# Mutating a minibinder against YacB

The target was YacB from Pseudomonadota.

Target sequence: MIELFWTPEAIQDRDDIYDYIEADNPVAALDLDELFEEKAALLVDHPSLGRVGRVAGTCELVAHRSYLLIYDVAGDLVRVLNVVHTSRQWPPVRE

Starting binder sequence: SQDEIDDARVAELMKVIPDPPNDDELDAFRDETAAVIAAADRDDPEDRAILRFYLKAIAALMRSLRKRRRKDGSASTQRQRDITRDLLHALQ

This is the structural model for those sequences.
Amino acid sequence: MIELFWTPEAIQDRDDIYDYIEADNPVAALDLDELFEEKAALLVDHPSLGRVGRVAGTCELVAHRSYLLIYDVAGDLVRVLNVVHTSRQWPPVRE
Amino acid sequence: SQDEIDDARVAELMKVIPDPPNDDELDAFRDETAAVIAAADRDDPEDRAILRFYLKAIAALMRSLRKRRRKDGSASTQRQRDITRDLLHALQ
């Protein structure tokens, strides 16, 4: 059975997005965060649902018109690595 | 401004709310909020300001509940999140 795991960084991404949106619209922030969970849950049964990601070894699922779930699949584990806004540079510039 | 005053009031409230609230405390806050929503005239600026304060308070509570046991499936924890979600939708 495939299991879903959210990395600490992906959890931080969700919290950052929530906090940003909540400042103006708490209901939209909650709805979007629940959407991320729902879309990620689809990967348990459909790990190939996303496209080949820009970072080698990852896939990208369009979870919302403005957000991607960055994930990988290792055996029976799907790991969501990041949640990123489509307007932001991905992968980030290394400094 | 009224938003800055409301933010300060919410911050003070969050310092004294039990963390996490027990079920009785959450039920009392739900009942208080529901009464405020039912009594509010949304065309009245003062009543809209009151609703905005409750919205900010509920949003702060939901933020706290979300961070606590994100994967906790207990009926009590899930019930608390469901109540708070429903209040957020009702206040919008």

All structures and effects here were computed rather than measured, with each effect judged by comparing how predicted interfaces scored.

## 1. M62->R + R66->V

M62->R + R66->V, both in binder helix 3, had a negative predicted effect relative to the start. Neither design could be placed reliably on YacB, so contacts could not explain the difference.

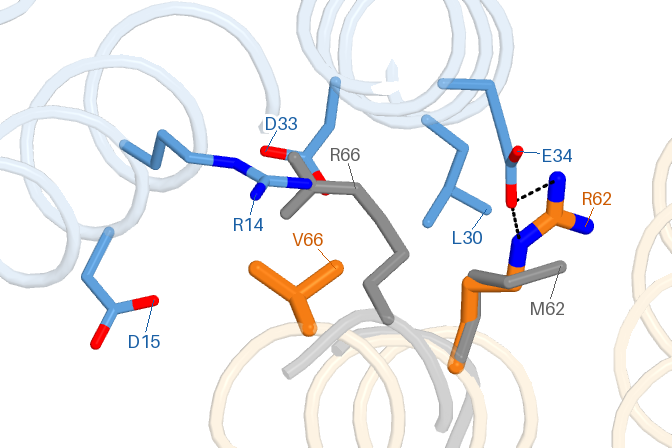
M62->R + R66->V near target R14, L30, D33 and E34, with the old binder overlaid on the new pose, old side chains gray, new ones orange and target residues blue. The close-ups each come from a single predicted structure, whose polar contacts are dashed; only those that persist from model to model count as bonds in the text.

## 2. M62->I + R66->I

M62->I + R66->I was also inferior to the start by the score. Branched hydrophobic side chains at these positions left the binding mode unresolved.

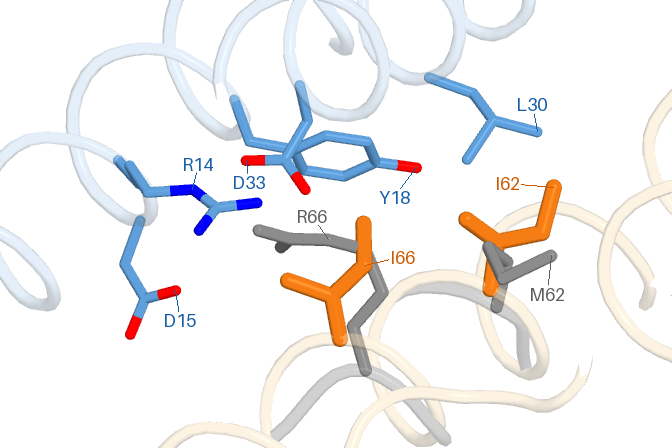
M62->I + R66->I near target R14, Y18, L30 and D33.

## 3. K67->M + R85->K

K67->M + R85->K was predicted to be deleterious. It removed a positive charge from helix 3 and changed the shape of another in helix 4, without yielding an interpretable complex.

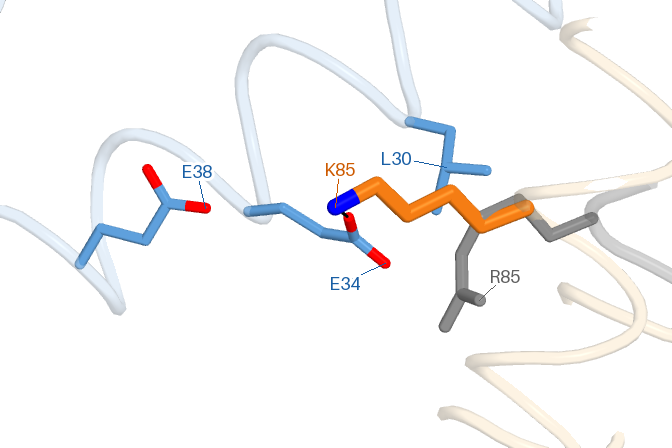
R85->K beside target L30, E34 and E38.

## 4. R63->H + R70->P + R85->S

The predicted effect of R63->H + R70->P + R85->S was negative, so the start remained the best design so far. Proline may have disturbed helix 3, but the docking was too uncertain to identify a cause.

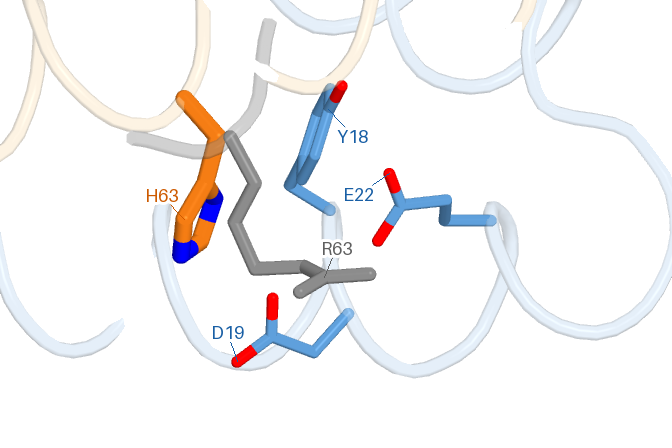
R63->H beside target Y18, D19 and E22.

## 5. L55->F + R66->V + K71->H

With L55->F + R66->V + K71->H, the modelled interface improved greatly, and all three mutations were carried forward. Binder helix 3 now had a defined position: F55 lay against target P26, V66 against target Y18 and D33, and H71 against target I11 and D15, hydrogen bonding to the latter.

Aromatic rings pack well against proline, and a compact valine plausibly fitted beside target Y18 better than arginine. No mutation was isolated, however, and V66 had not been enough alongside R62 in variant 1.

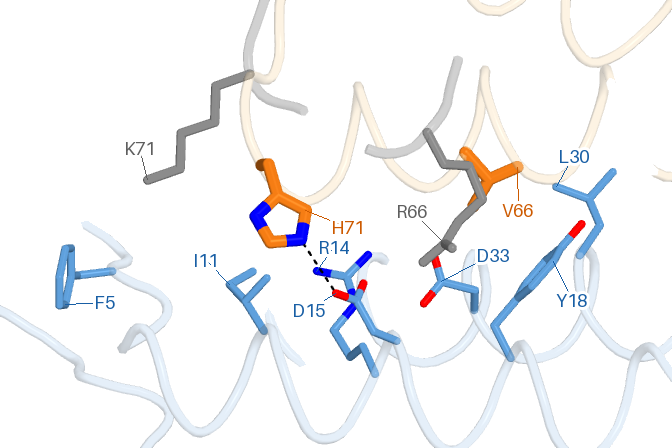
R66->V + K71->H near target I11, D15, Y18 and D33.

## 6. R63->K + Q78->Y + Q92->H

R63->K + Q78->Y + Q92->H was inferior by the score to variant 5. Binder R63 had rested on target Y18 and formed a salt bridge with E22; lysine kept the packing but paired with target D19 instead. Binder Y78 found no stable partner, while H92 met target V27.

Binder R69 also lost its salt bridge to target E37, so rearranged charge pairing may have contributed.

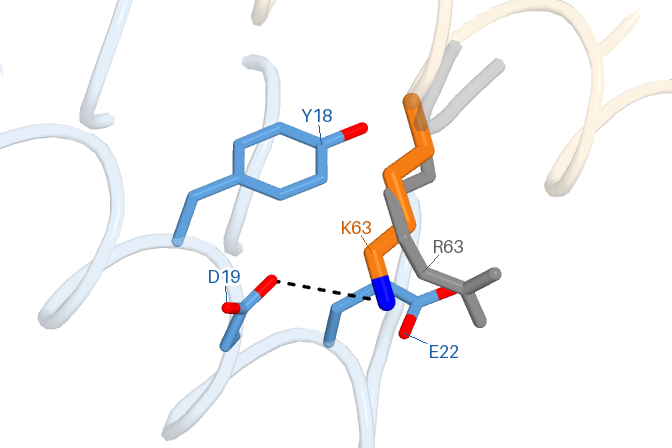
R63->K with target Y18, D19 and E22.

## 7. A59->S + V66->R + H71->E

A59->S + V66->R + H71->E was predicted to be strongly deleterious, and the binder no longer docked convincingly. Its A59 had touched target P26, V66 had covered target Y18, and H71 had bonded to target D15. A polar serine, a bulky arginine or a glutamate repelled by that aspartate could each have been responsible.

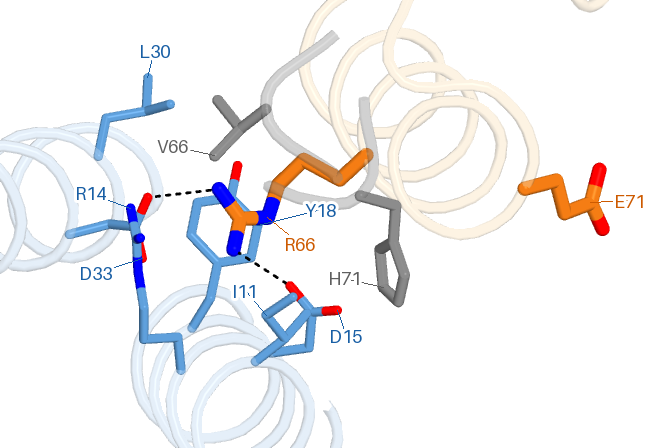
V66->R + H71->E near target I11, D15, Y18 and D33.

## 8. K15->R + R81->Y

K15->R + R81->Y had a large positive predicted effect, making this the best design so far. In helix 4, R81 had formed a salt bridge with target E34. Tyrosine hydrogen bonded to the same glutamate while packing against it and target L30. Elsewhere, binder F55 reached target V27 and binder K67 paired with target D19, although V66 and R70 lost some packing.

Binder position 15, in helix 1, made no lasting target contact with either residue. Tyrosine's combination of ring and hydroxyl was therefore the likelier source of the gain.

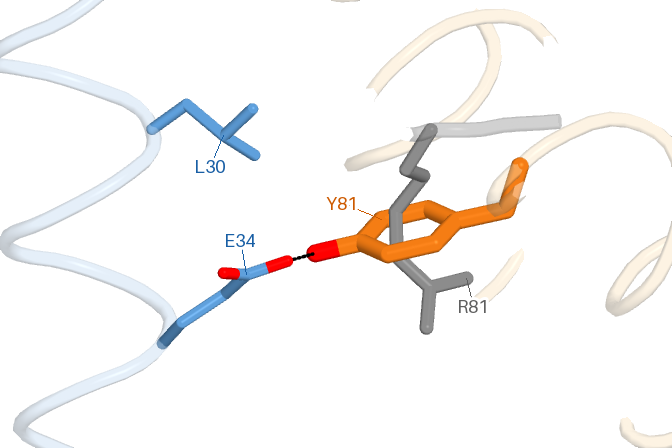
R81->Y beside target L30 and E34.

## 9. Y81->E + Q92->S

Y81->E + Q92->S made the modelled interface deteriorate sharply from variant 8. Glutamate gave up the tyrosine's contacts, probably because it was repelled by target E34 and offered little to L30. At the binder's terminus, serine only grazed target V27, where glutamine had packed. Binder H89 also lost its hydrogen bond to target D31.

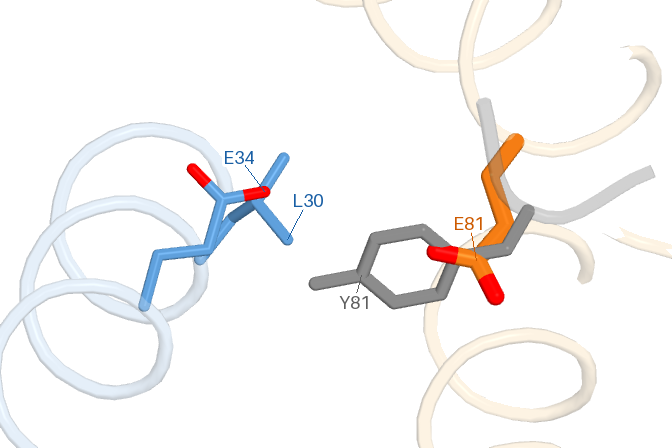
Y81->E beside target L30 and E34.

## 10. Y81->H + Q92->F

By the score, Y81->H + Q92->F was far inferior. Histidine preserved the hydrogen bond to target E34 but lost the packing against L30 and E34. Binder F92 lay against target N25 and V27. Although its effect could not be separated, the result suggested that hydrogen bonding alone did not replace tyrosine.

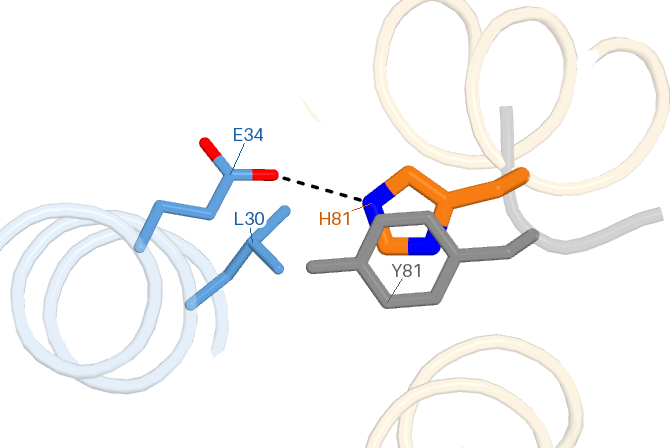
Y81->H beside target L30 and E34.

## 11. R63->Y + R70->K + L88->W

The predicted effect of R63->Y + R70->K + L88->W was strongly negative, leaving no dependable binding mode. Binder R63 had paired with target E22, R70 with target D15 and D33, and L88 had nestled against target V27 and L30. Lysine lacks arginine's broad hydrogen-bonding group and tryptophan needs more room than leucine, so either may have compounded the lost charge at 63.

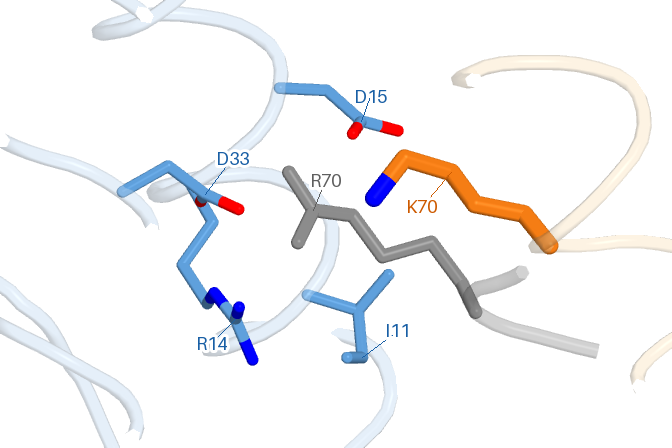
R70->K near target I11, R14, D15 and D33, with the variant overlaid on the earlier pose.

## 12. R63->A + V66->L + Y81->K

R63->A + V66->L + Y81->K was predicted to be highly deleterious, and the binder's placement became uncertain. The mutations altered the side chains covering target Y18 and removed the ring against target L30, so both contacting helices plausibly suffered.

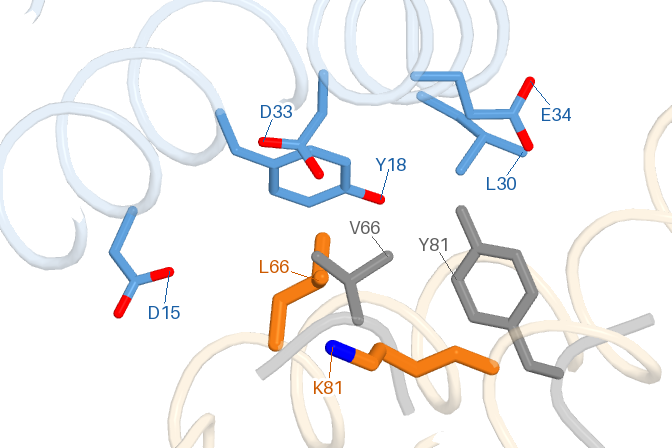
V66->L + Y81->K near target Y18, L30, D33 and E34.

## 13. R63->Y + R70->D

With R63->Y + R70->D, the modelled interface deteriorated severely. The binder moved to a different pose, with Y63 against target F5 and P8 and D70 lacking a steady partner. The arginines had paired with target E22, D15 and D33, so removing one charge and reversing the other probably made that acidic surface a poor match.

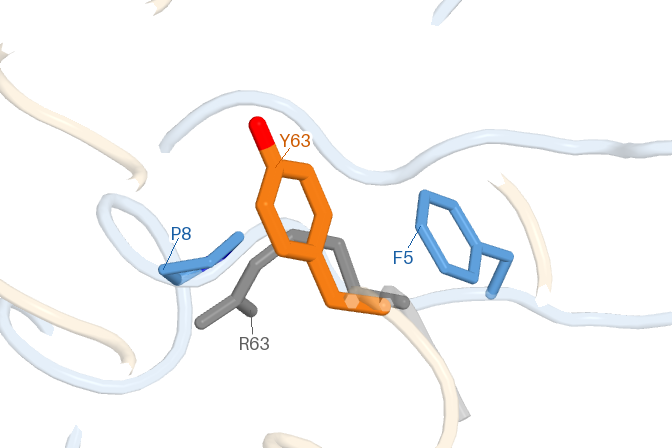
R63->Y near target F5 and P8, with the old binder overlaid on the new pose.

## 14. Y81->N + H89->T

Y81->N + H89->T had a negative predicted effect. Asparagine still touched target L30 and hydrogen bonded to E34, perhaps explaining why the loss was milder than in variants 9, 10 and 12. Threonine, further along helix 4, gave up histidine's hydrogen bond to target D31 and only brushed V27. Binder L88 also lost contact with target L30.

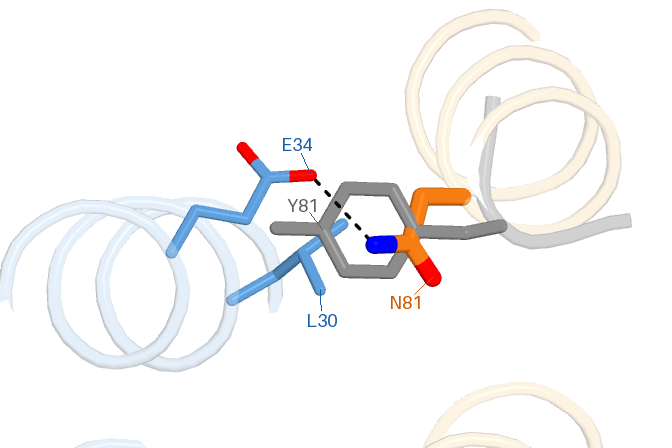
Y81->N near target L30 and E34, with the old binder overlaid on the new pose.

## 15. R70->Y + L88->Y

R70->Y + L88->Y was inferior by the score. Binder Y70 traded arginine's salt bridges for packing against target D15 and D33 and a hydrogen bond to D33. Binder Y88 retained leucine's contacts and bonded to the backbone of target P26, while binder A59 lost its contact with that proline. The larger ring may have displaced it: a new hydrogen bond need not mean a better fit.

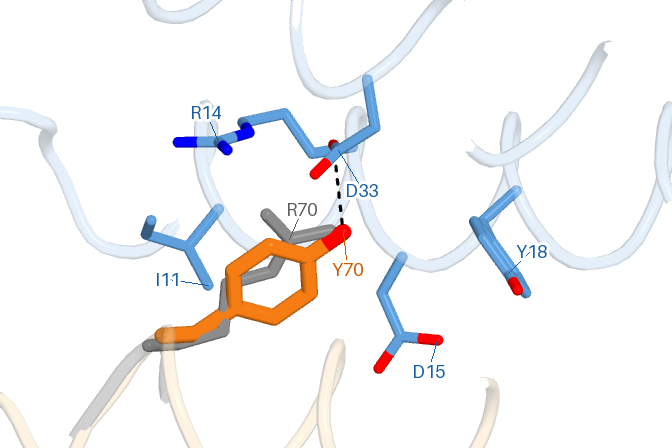
R70->Y among target I11, R14, D15, Y18 and D33.

## 16. F55->N + M62->R + R70->N

F55->N + M62->R + R70->N was predicted to be very deleterious. Binder F55 had covered target P26 and V27, and M62 had touched target L30. In the altered pose, N55 bonded to target E22, R62 paired with target D33 and E34 near the like-charged R14, and N70 moved to target F5 and W6. These new contacts apparently could not replace the hydrophobic packing and R70's salt bridges.

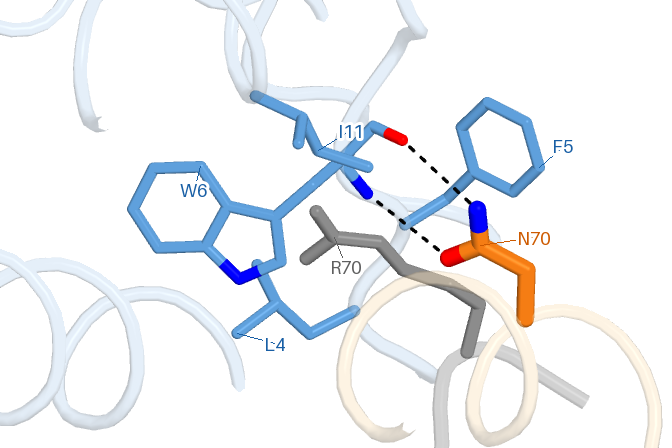
R70->N near target L4, F5, W6 and I11, with the old binder overlaid on the new pose.

## 17. F55->Y + R70->Y

F55->Y + R70->Y was predicted to be roughly neutral, and variant 8 stayed the best design so far. Binder Y55 covered target P26 and V27 as phenylalanine had. Y70 repeated its contacts from variant 15, and binder K67 again picked up a salt bridge to target D15.

Tyrosine thus seemed tolerated at 70, pointing to L88->Y as the liability in variant 15, unless Y55 masked a cost here.

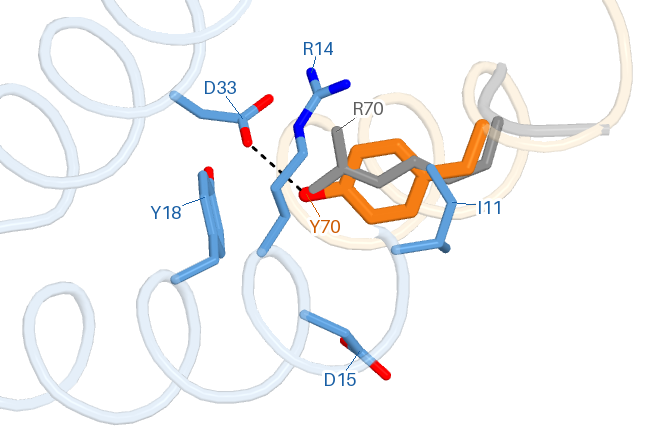
R70->Y with target I11, R14, D15, Y18 and D33.

## 18. A59->Y + K67->V

After A59->Y + K67->V, the modelled interface deteriorated greatly and no trustworthy pose remained. Tyrosine may have been too large for alanine's place against target P26, while valine could not reproduce lysine's salt bridge to target D19.

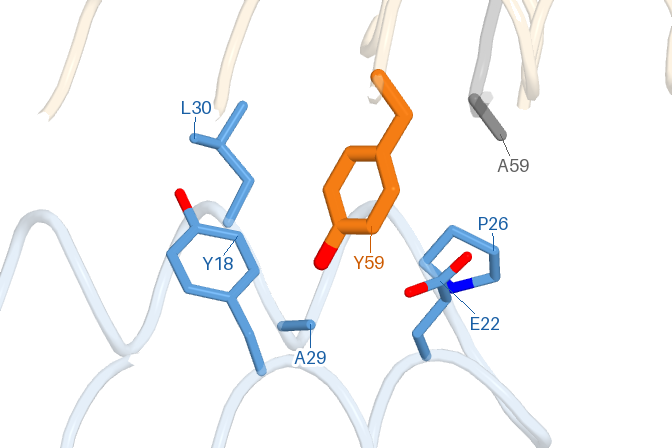
A59->Y near target Y18, E22, P26, A29 and L30.

## What the predictions favor against YacB

Variant 8 was best overall and far superior to the start by the score, carrying K15->R + L55->F + R66->V + K71->H + R81->Y.

Final sequence: SQDEIDDARVAELMRVIPDPPNDDELDAFRDETAAVIAAADRDDPEDRAILRFYFKAIAALMRSLVKRRRHDGSASTQRQYDITRDLLHALQ

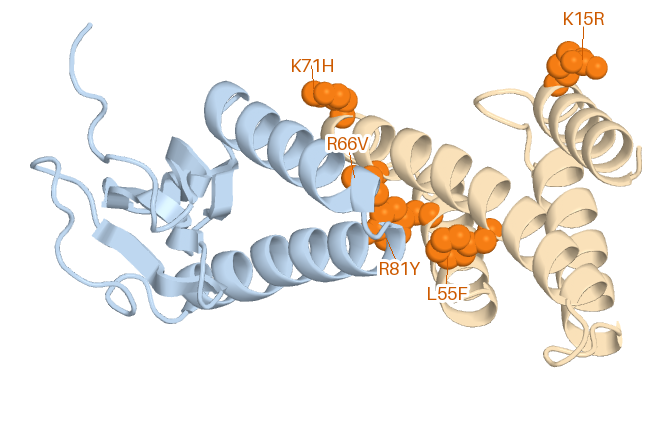
The final complex, with YacB pale blue, the binder pale orange and side chains that differ from the start as orange spheres.

Because mutations came in groups, individual preferences remain inferences. Along binder helix 3, the predictions favored nonpolar packing: an aromatic ring at 55 over target P26 and V27, a small A59 against target P26, M62 against target L30 and a compact V66 against target Y18. Binder R63, K67, R69 and R70 supplied positive charge for target E22, D19, E37 and the D15/D33 pair, respectively, though tyrosine appeared acceptable at 70.

On helix 4, the clearest preference was Y81, which combined packing against target L30 with a hydrogen bond to E34. Binder R85 engaged the same residues, L88 covered target V27 and L30, and H89 bonded to target D31.

The predictions argued against acidic residues at binder positions 70, 71 and 81, large rings at 59 and 88, arginine at 62 or 66, and replacing R63. They favored a closely fitted hydrophobic center, bordered by side chains that pair with YacB's acidic groups.